Biochemist: Which surface of the target does the binder cover?

Structural biologist: A patch made mostly of loops on an AIDA repeat-containing protein from Escherichia coli, where isoleucines lie among small polar side chains.

Biochemist: The target is: MLLENGGALLVRNGHQATNTTINSGGRQRVFSGGSATSTIINSSGEQEVSSGGSVTDTIINSGGRQRVSSGGSAIKTTIADGGRLQVDAGGSASQV

The starting nanobody is: DVQLVESGGGLVQAGGSLRVSCAASGRTSSILGTGWFRQAPGKEREFVAAIILRIDITYYADSVKGRFTISRDSAKNTVYLQMNSLKPEDTAVYYCAAGRNAVPEGQFSEGEFDYWGQGTQVTVSS

A model of the two together, with the target as the first chain:
Amino acid sequence: MLLENGGALLVRNGHQATNTTINSGGRQRVFSGGSATSTIINSSGEQEVSSGGSVTDTIINSGGRQRVSSGGSAIKTTIADGGRLQVDAGGSASQV
Amino acid sequence: DVQLVESGGGLVQAGGSLRVSCAASGRTSSILGTGWFRQAPGKEREFVAAIILRIDITYYADSVKGRFTISRDSAKNTVYLQMNSLKPEDTAVYYCAAGRNAVPEGQFSEGEFDYWGQGTQVTVSS
Repeated sequence: MLLENGGALLVRNGHQATNTTINSGGRQRVFSGGSATSTIINSSGEQEVSSGGSVTDTIINSGGRQRVSSGGSAIKTTIADGGRLQVDAGGSASQV
Repeated sequence: DVQLVESGGGLVQAGGSLRVSCAASGRTSSILGTGWFRQAPGKEREFVAAIILRIDITYYADSVKGRFTISRDSAKNTVYLQMNSLKPEDTAVYYCAAGRNAVPEGQFSEGEFDYWGQGTQVTVSS
């Protein structure tokens, strides 16, 4: 799945997203029982993980961003040079 | 910097198998994806296969699906291409390529890769 140009995917309520690519202007939001695996975040793309959401094996390419807010969980995030991982208070990121 | 060295090329009869290897040295921790390209005489270099190293997701050109398998040995910083059911059309110089970004699905152009080997010749005779 490809997200770009203002496209957004909301992943919640037991739904799972797999192999998402997030390009410029795209967003994936994972919360409340949602999960995402193997997301690739390119320049100006964003993945947001918040309360009750979990993500695994995210790769942040240069210019991409993963944001983990309170109650969100990220495991095994890989950060290329120029990628950004932001963890807010109460967020959890491990195996980075 | 990163250096890539291919090996394992050679002459093989149609229907045969061959495994080529790509060994990486230098700042290999910066590599997030590795792939294979090939260039036949008189043709443009074309994508063959790629692997995203942390998550082991693989991609193949349609022309090689079901016949070629890309894999890795992280302990040796080496990526392999197992080529089965070889055809004369597979004759080419095979190049290893590596990138500091993971190559997204559907974006397998040469420009997505930062480092290149010098190539290894694979010749498939009829």

Structural biologist: Numbering is sequential along each chain, not by an antibody scheme. All structures and binding outcomes here are computed, not measured.

Biochemist: Mutations go into the parent, the best design so far. Following R100W in CDR3, how does binding compare with the start?

Structural biologist: The start has no reliable placement, so Arg100 has no assignable partners. Predicted binding is worse. The tryptophan design is also unplaced, leaving the cause unclear.

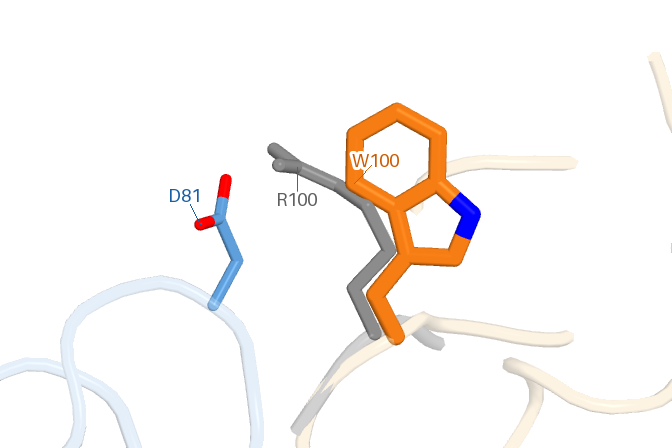
R100W near target Asp81, with the old side chain gray, the new one orange and target residues blue. The close-ups each come from a single predicted structure, whose polar contacts are dashed; the text counts only contacts that most of the models share.

Biochemist: Does I52T in CDR2 weaken or strengthen binding?

Structural biologist: Ile52's partners are likewise unknown. The mutation strengthens predicted binding and joins the parent. The binder now settles into place, with Thr52 grazing target Ile40 and Ile59. A smaller, more polar side chain may let the loop approach them.

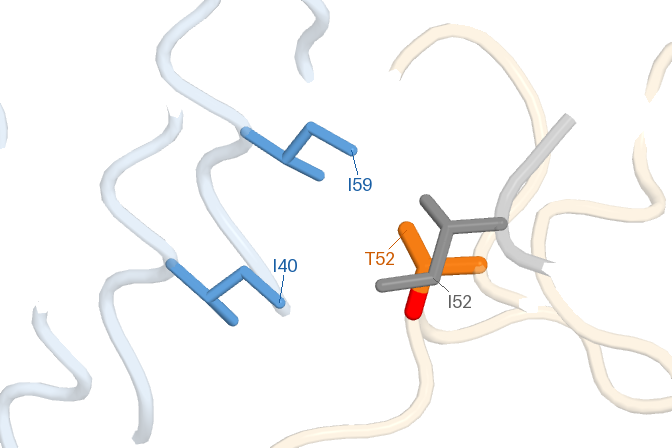
I52T with target Ile40 and Ile59.

Biochemist: True or false: P104A in CDR3 changes binding very little.

Structural biologist: Pro104 rests against target Asn42. False; predicted binding improves, and we keep the mutation. Ala104 brushes target Thr21, Ile40 and Asn42, while binder Ala102 stops packing on Ile40. Contacts don't explain the gain; perhaps removing the proline ring relaxes the loop.

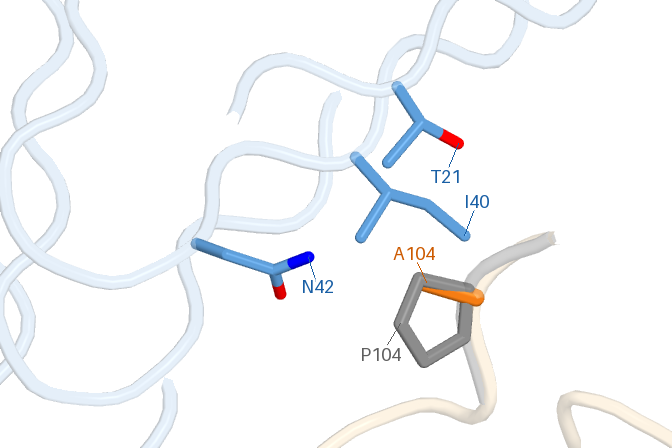
P104A with target Thr21, Ile40 and Asn42.

Biochemist: What does A102S, also in CDR3, do to recognition?

Structural biologist: Ala102 sits against target Ile59, and its backbone hydrogen-bonds to target Asn61. Predicted recognition suffers badly, so alanine stays. The serine design has no dependable placement. Its hydroxyl may be too polar or too big for that spot.

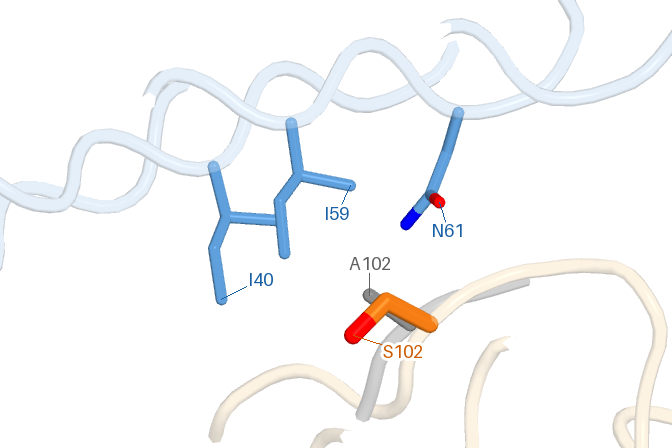
A102S with target Ile40, Ile59 and Asn61.

Biochemist: Would R54Y in CDR2 disrupt binding?

Structural biologist: Arg54 only skims target Ile59 and Thr78. Yes, predicted binding weakens, and the parent stands. Tyr54 packs against Thr78, yet that closer contact brings no net benefit. Arginine's charge or flexibility may matter.

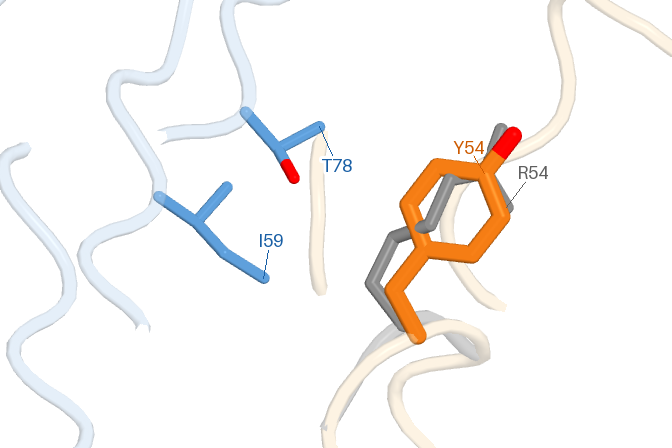
R54Y with target Ile59 and Thr78.

Biochemist: Could Q107K in CDR3 cost the binder some grip?

Structural biologist: Gln107 hydrogen-bonds to target Asn23 and Asn42. No, the modelled grip tightens, making this the new parent. Lys107 loses those bonds and lies against Asn42. Its long methylene chain may suit that surface, though the contacts alone don't account for the improvement.

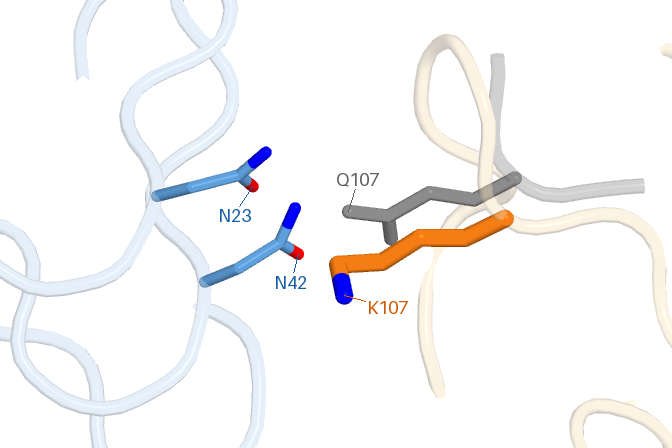
Q107K with target Asn23 and Asn42.

Biochemist: With A102P, how does the binder compare with that parent?

Structural biologist: Ala102 still meets target Ile59 and makes its backbone bond to Asn61. The design is predicted to bind far worse and is dropped. No convincing arrangement emerges. Proline adds bulk, restricts the backbone and lacks an amide hydrogen, any of which could upset this contact.

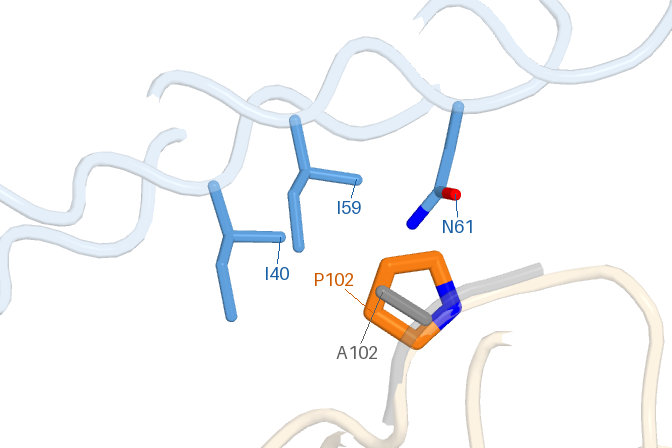
A102P with target Ile40, Ile59 and Asn61.

Biochemist: Does R54H strengthen or weaken binding?

Structural biologist: In this parent, Arg54 just grazes target Thr78. Histidine weakens predicted binding, so arginine remains. His54 grazes the same residue, so contacts offer no explanation. Like tyrosine, it replaces a flexible, charged chain with a largely neutral ring.

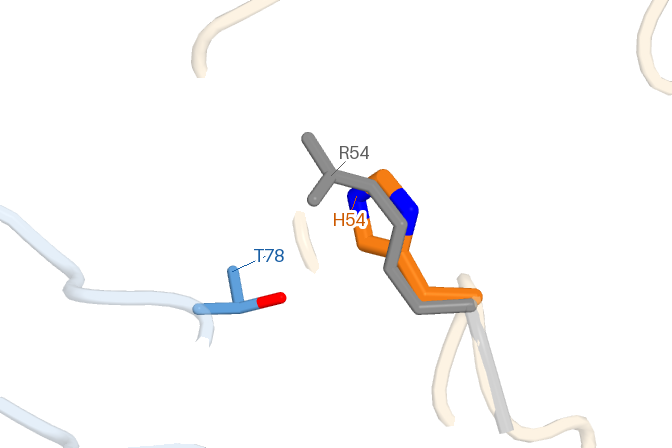
R54H with target Thr78.

Biochemist: True or false: N101H in CDR3 leaves binding much the same.

Structural biologist: Asn101 packs against target Asn61 and hydrogen-bonds to the backbone of target Ser62. False; computed binding deteriorates, and the parent is unchanged. His101 keeps the packing and binder Ala102 gains contact with target Ile40, but the Ser62 bond disappears. The ring probably cannot reproduce the amide's geometry.

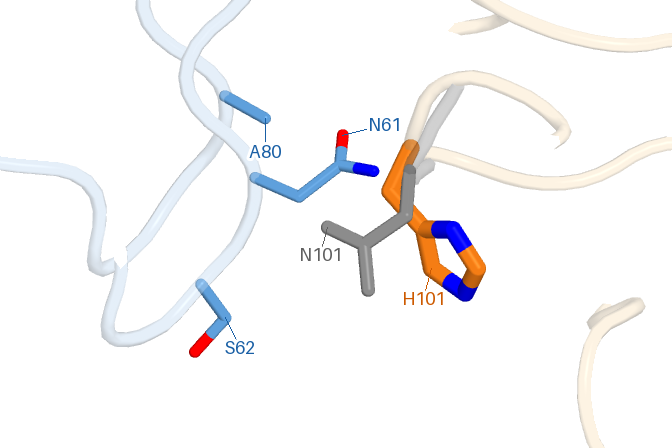
N101H with target Asn61, Ser62 and Ala80.

Biochemist: How does A104L affect recognition?

Structural biologist: Ala104 lightly touches target Thr21, Ile40 and Asn42. Modelled recognition falls sharply, so we keep alanine. The leucine design cannot be placed with confidence, suggesting too little room for a branched side chain.

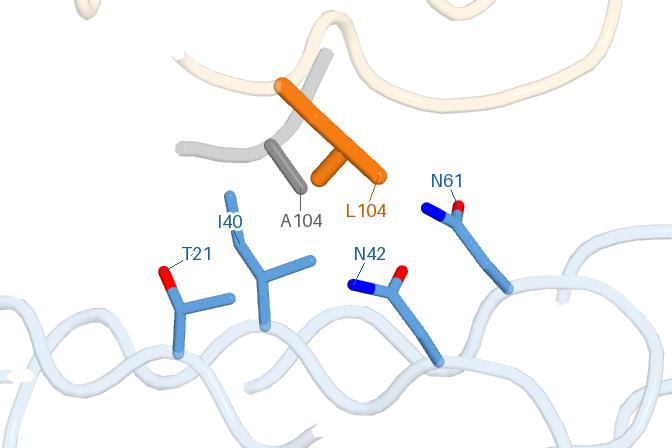
A104L with target Thr21, Ile40, Asn42 and Asn61.

Biochemist: Would N101Y disrupt binding?

Structural biologist: Asn101 has its contact with target Asn61 and its bond to the Ser62 backbone. Yes, predicted binding is severely disrupted, and the design is set aside. Tyr101 spreads across target Asn61, Ser62, Ala80 and Asp81, and binder Ala102 picks up Ile40. As with histidine, though, the hydrogen bond goes, and broader packing apparently cannot replace it.

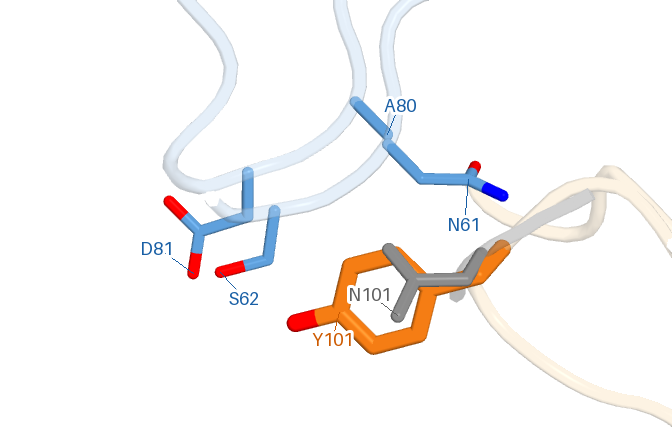
N101Y with target Asn61, Ser62, Ala80 and Asp81.

Biochemist: Could Y59L in the binder's CDR2 loosen the grip?

Structural biologist: Binder Tyr59 only brushes target Ile40. Yes, the predicted grip loosens greatly, so tyrosine stays. Leu59 makes no lasting target contact. Binder Ile55 comes off Ile40, while binder Ile57 and Ala104 move against it. The ring may help hold the loops in position.

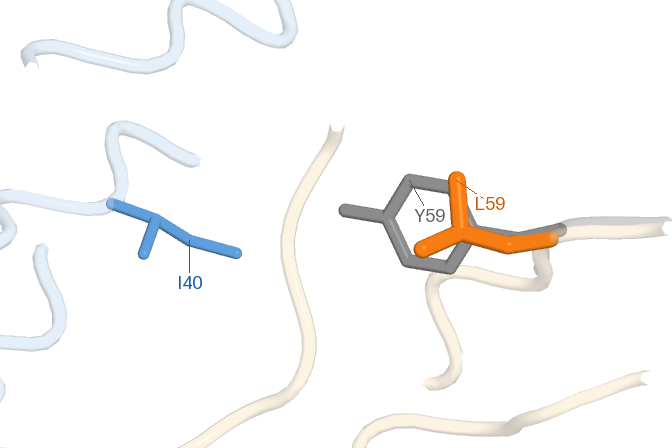
Y59L with target Ile40.

Biochemist: Following A102L, how does binding compare with the parent?

Structural biologist: Ala102 lies on target Ile59, with its backbone bonded to Asn61. Predicted binding is much worse, and the mutation is discarded. Again the binder finds no reliable position. Since hydrophobic leucine fares poorly alongside serine and proline, tight space is the likeliest shared cause.

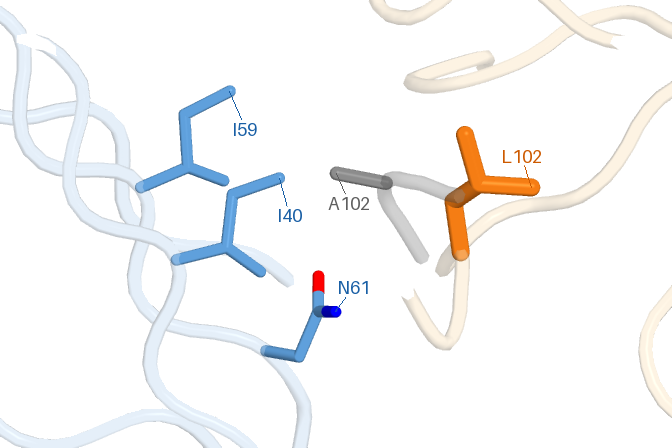
A102L laid onto the parent's pose, with target Ile40, Ile59 and Asn61.

Biochemist: Does R100Y weaken or strengthen binding?

Structural biologist: Arg100 now makes glancing contact with target Ala80. Tyrosine greatly weakens computed binding, and the parent holds. The design has no trustworthy placement. So light a contact hardly explains that, but the tryptophan result also suggests that rings suit this position poorly.

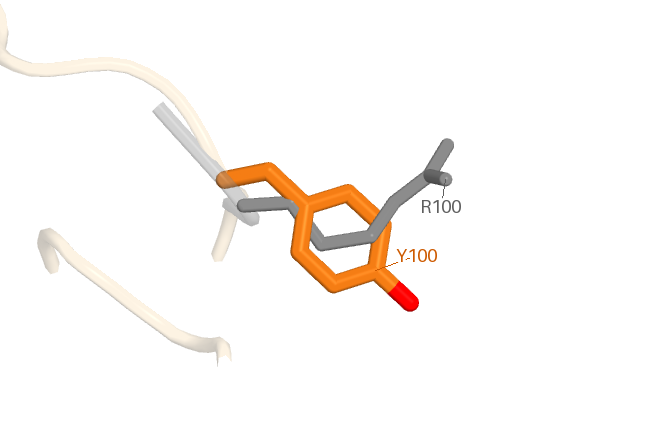
R100Y laid onto the parent's pose, with no target residue close enough to be drawn.

Biochemist: True or false: A104E makes little difference to binding.

Structural biologist: Ala104 skims target Thr21, Ile40 and Asn42. False; predicted binding deteriorates steeply, so alanine is retained. Glu104 presses against Asn42, and binder Lys107 loses its packing there. Crowding would fit, since proline and leucine also do worse than alanine.

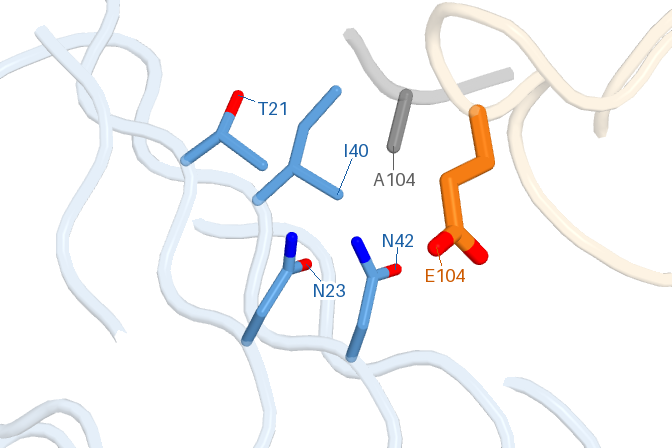
A104E with target Thr21, Asn23, Ile40 and Asn42.

Biochemist: What happens to recognition with R54G?

Structural biologist: Arg54 has just its light touch on target Thr78. Predicted recognition suffers heavily, and arginine stays. Gly54 has no persistent contact, and neighbouring binder Ile55 loses its packing on target Ser38 and Ile40. Arginine may help steady CDR2, with rings substituting imperfectly and glycine leaving it too mobile.

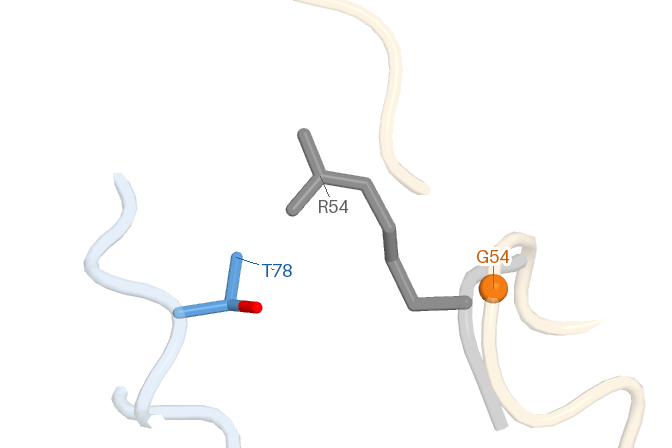
R54G with target Thr78.

Biochemist: Which design is best overall?

Structural biologist: I52T/P104A/Q107K. It is predicted to bind far better than the start, with moderate confidence in the interface.

Its sequence is: DVQLVESGGGLVQAGGSLRVSCAASGRTSSILGTGWFRQAPGKEREFVAAITLRIDITYYADSVKGRFTISRDSAKNTVYLQMNSLKPEDTAVYYCAAGRNAVAEGKFSEGEFDYWGQGTQVTVSS

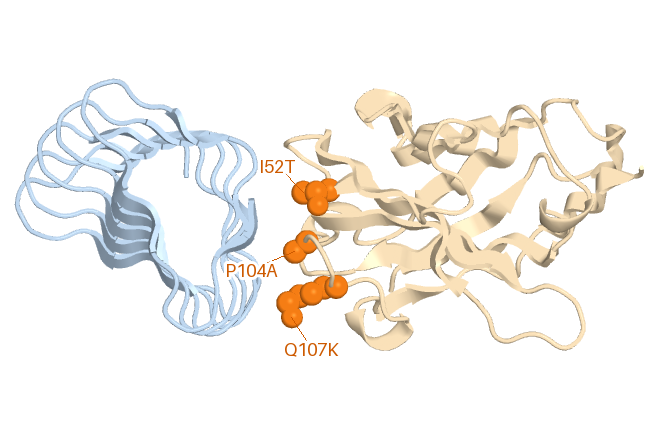
The final complex, with the target pale blue, the binder pale orange and side chains that differ from the start as orange spheres.

Biochemist: So what does this target want from a binder?

Structural biologist: The predictions favor hydrophobic packing beside well-placed hydrogen bonds. Binder Ile55 covers target Ser38, Ile40, Asp57 and Ile59, while Leu32 in CDR1 rests on Thr78 and Ala80, though neither binder position is varied here. In CDR3, they favor a compact amide at 101 to bond with the target's Ser62 backbone, alanine at 102 to fit against Ile59 and bond through its backbone to Asn61, and lysine at 107 along Asn42.

Among the binder's lighter contacts, they favor threonine at 52, alanine at 104, arginine at 54 and 100, and tyrosine at 59. They disfavor anything larger than alanine at 102 or 104, rings at 54, 100 or 101, glycine at 54 and leucine at 59, even where the replacement touches more of the target.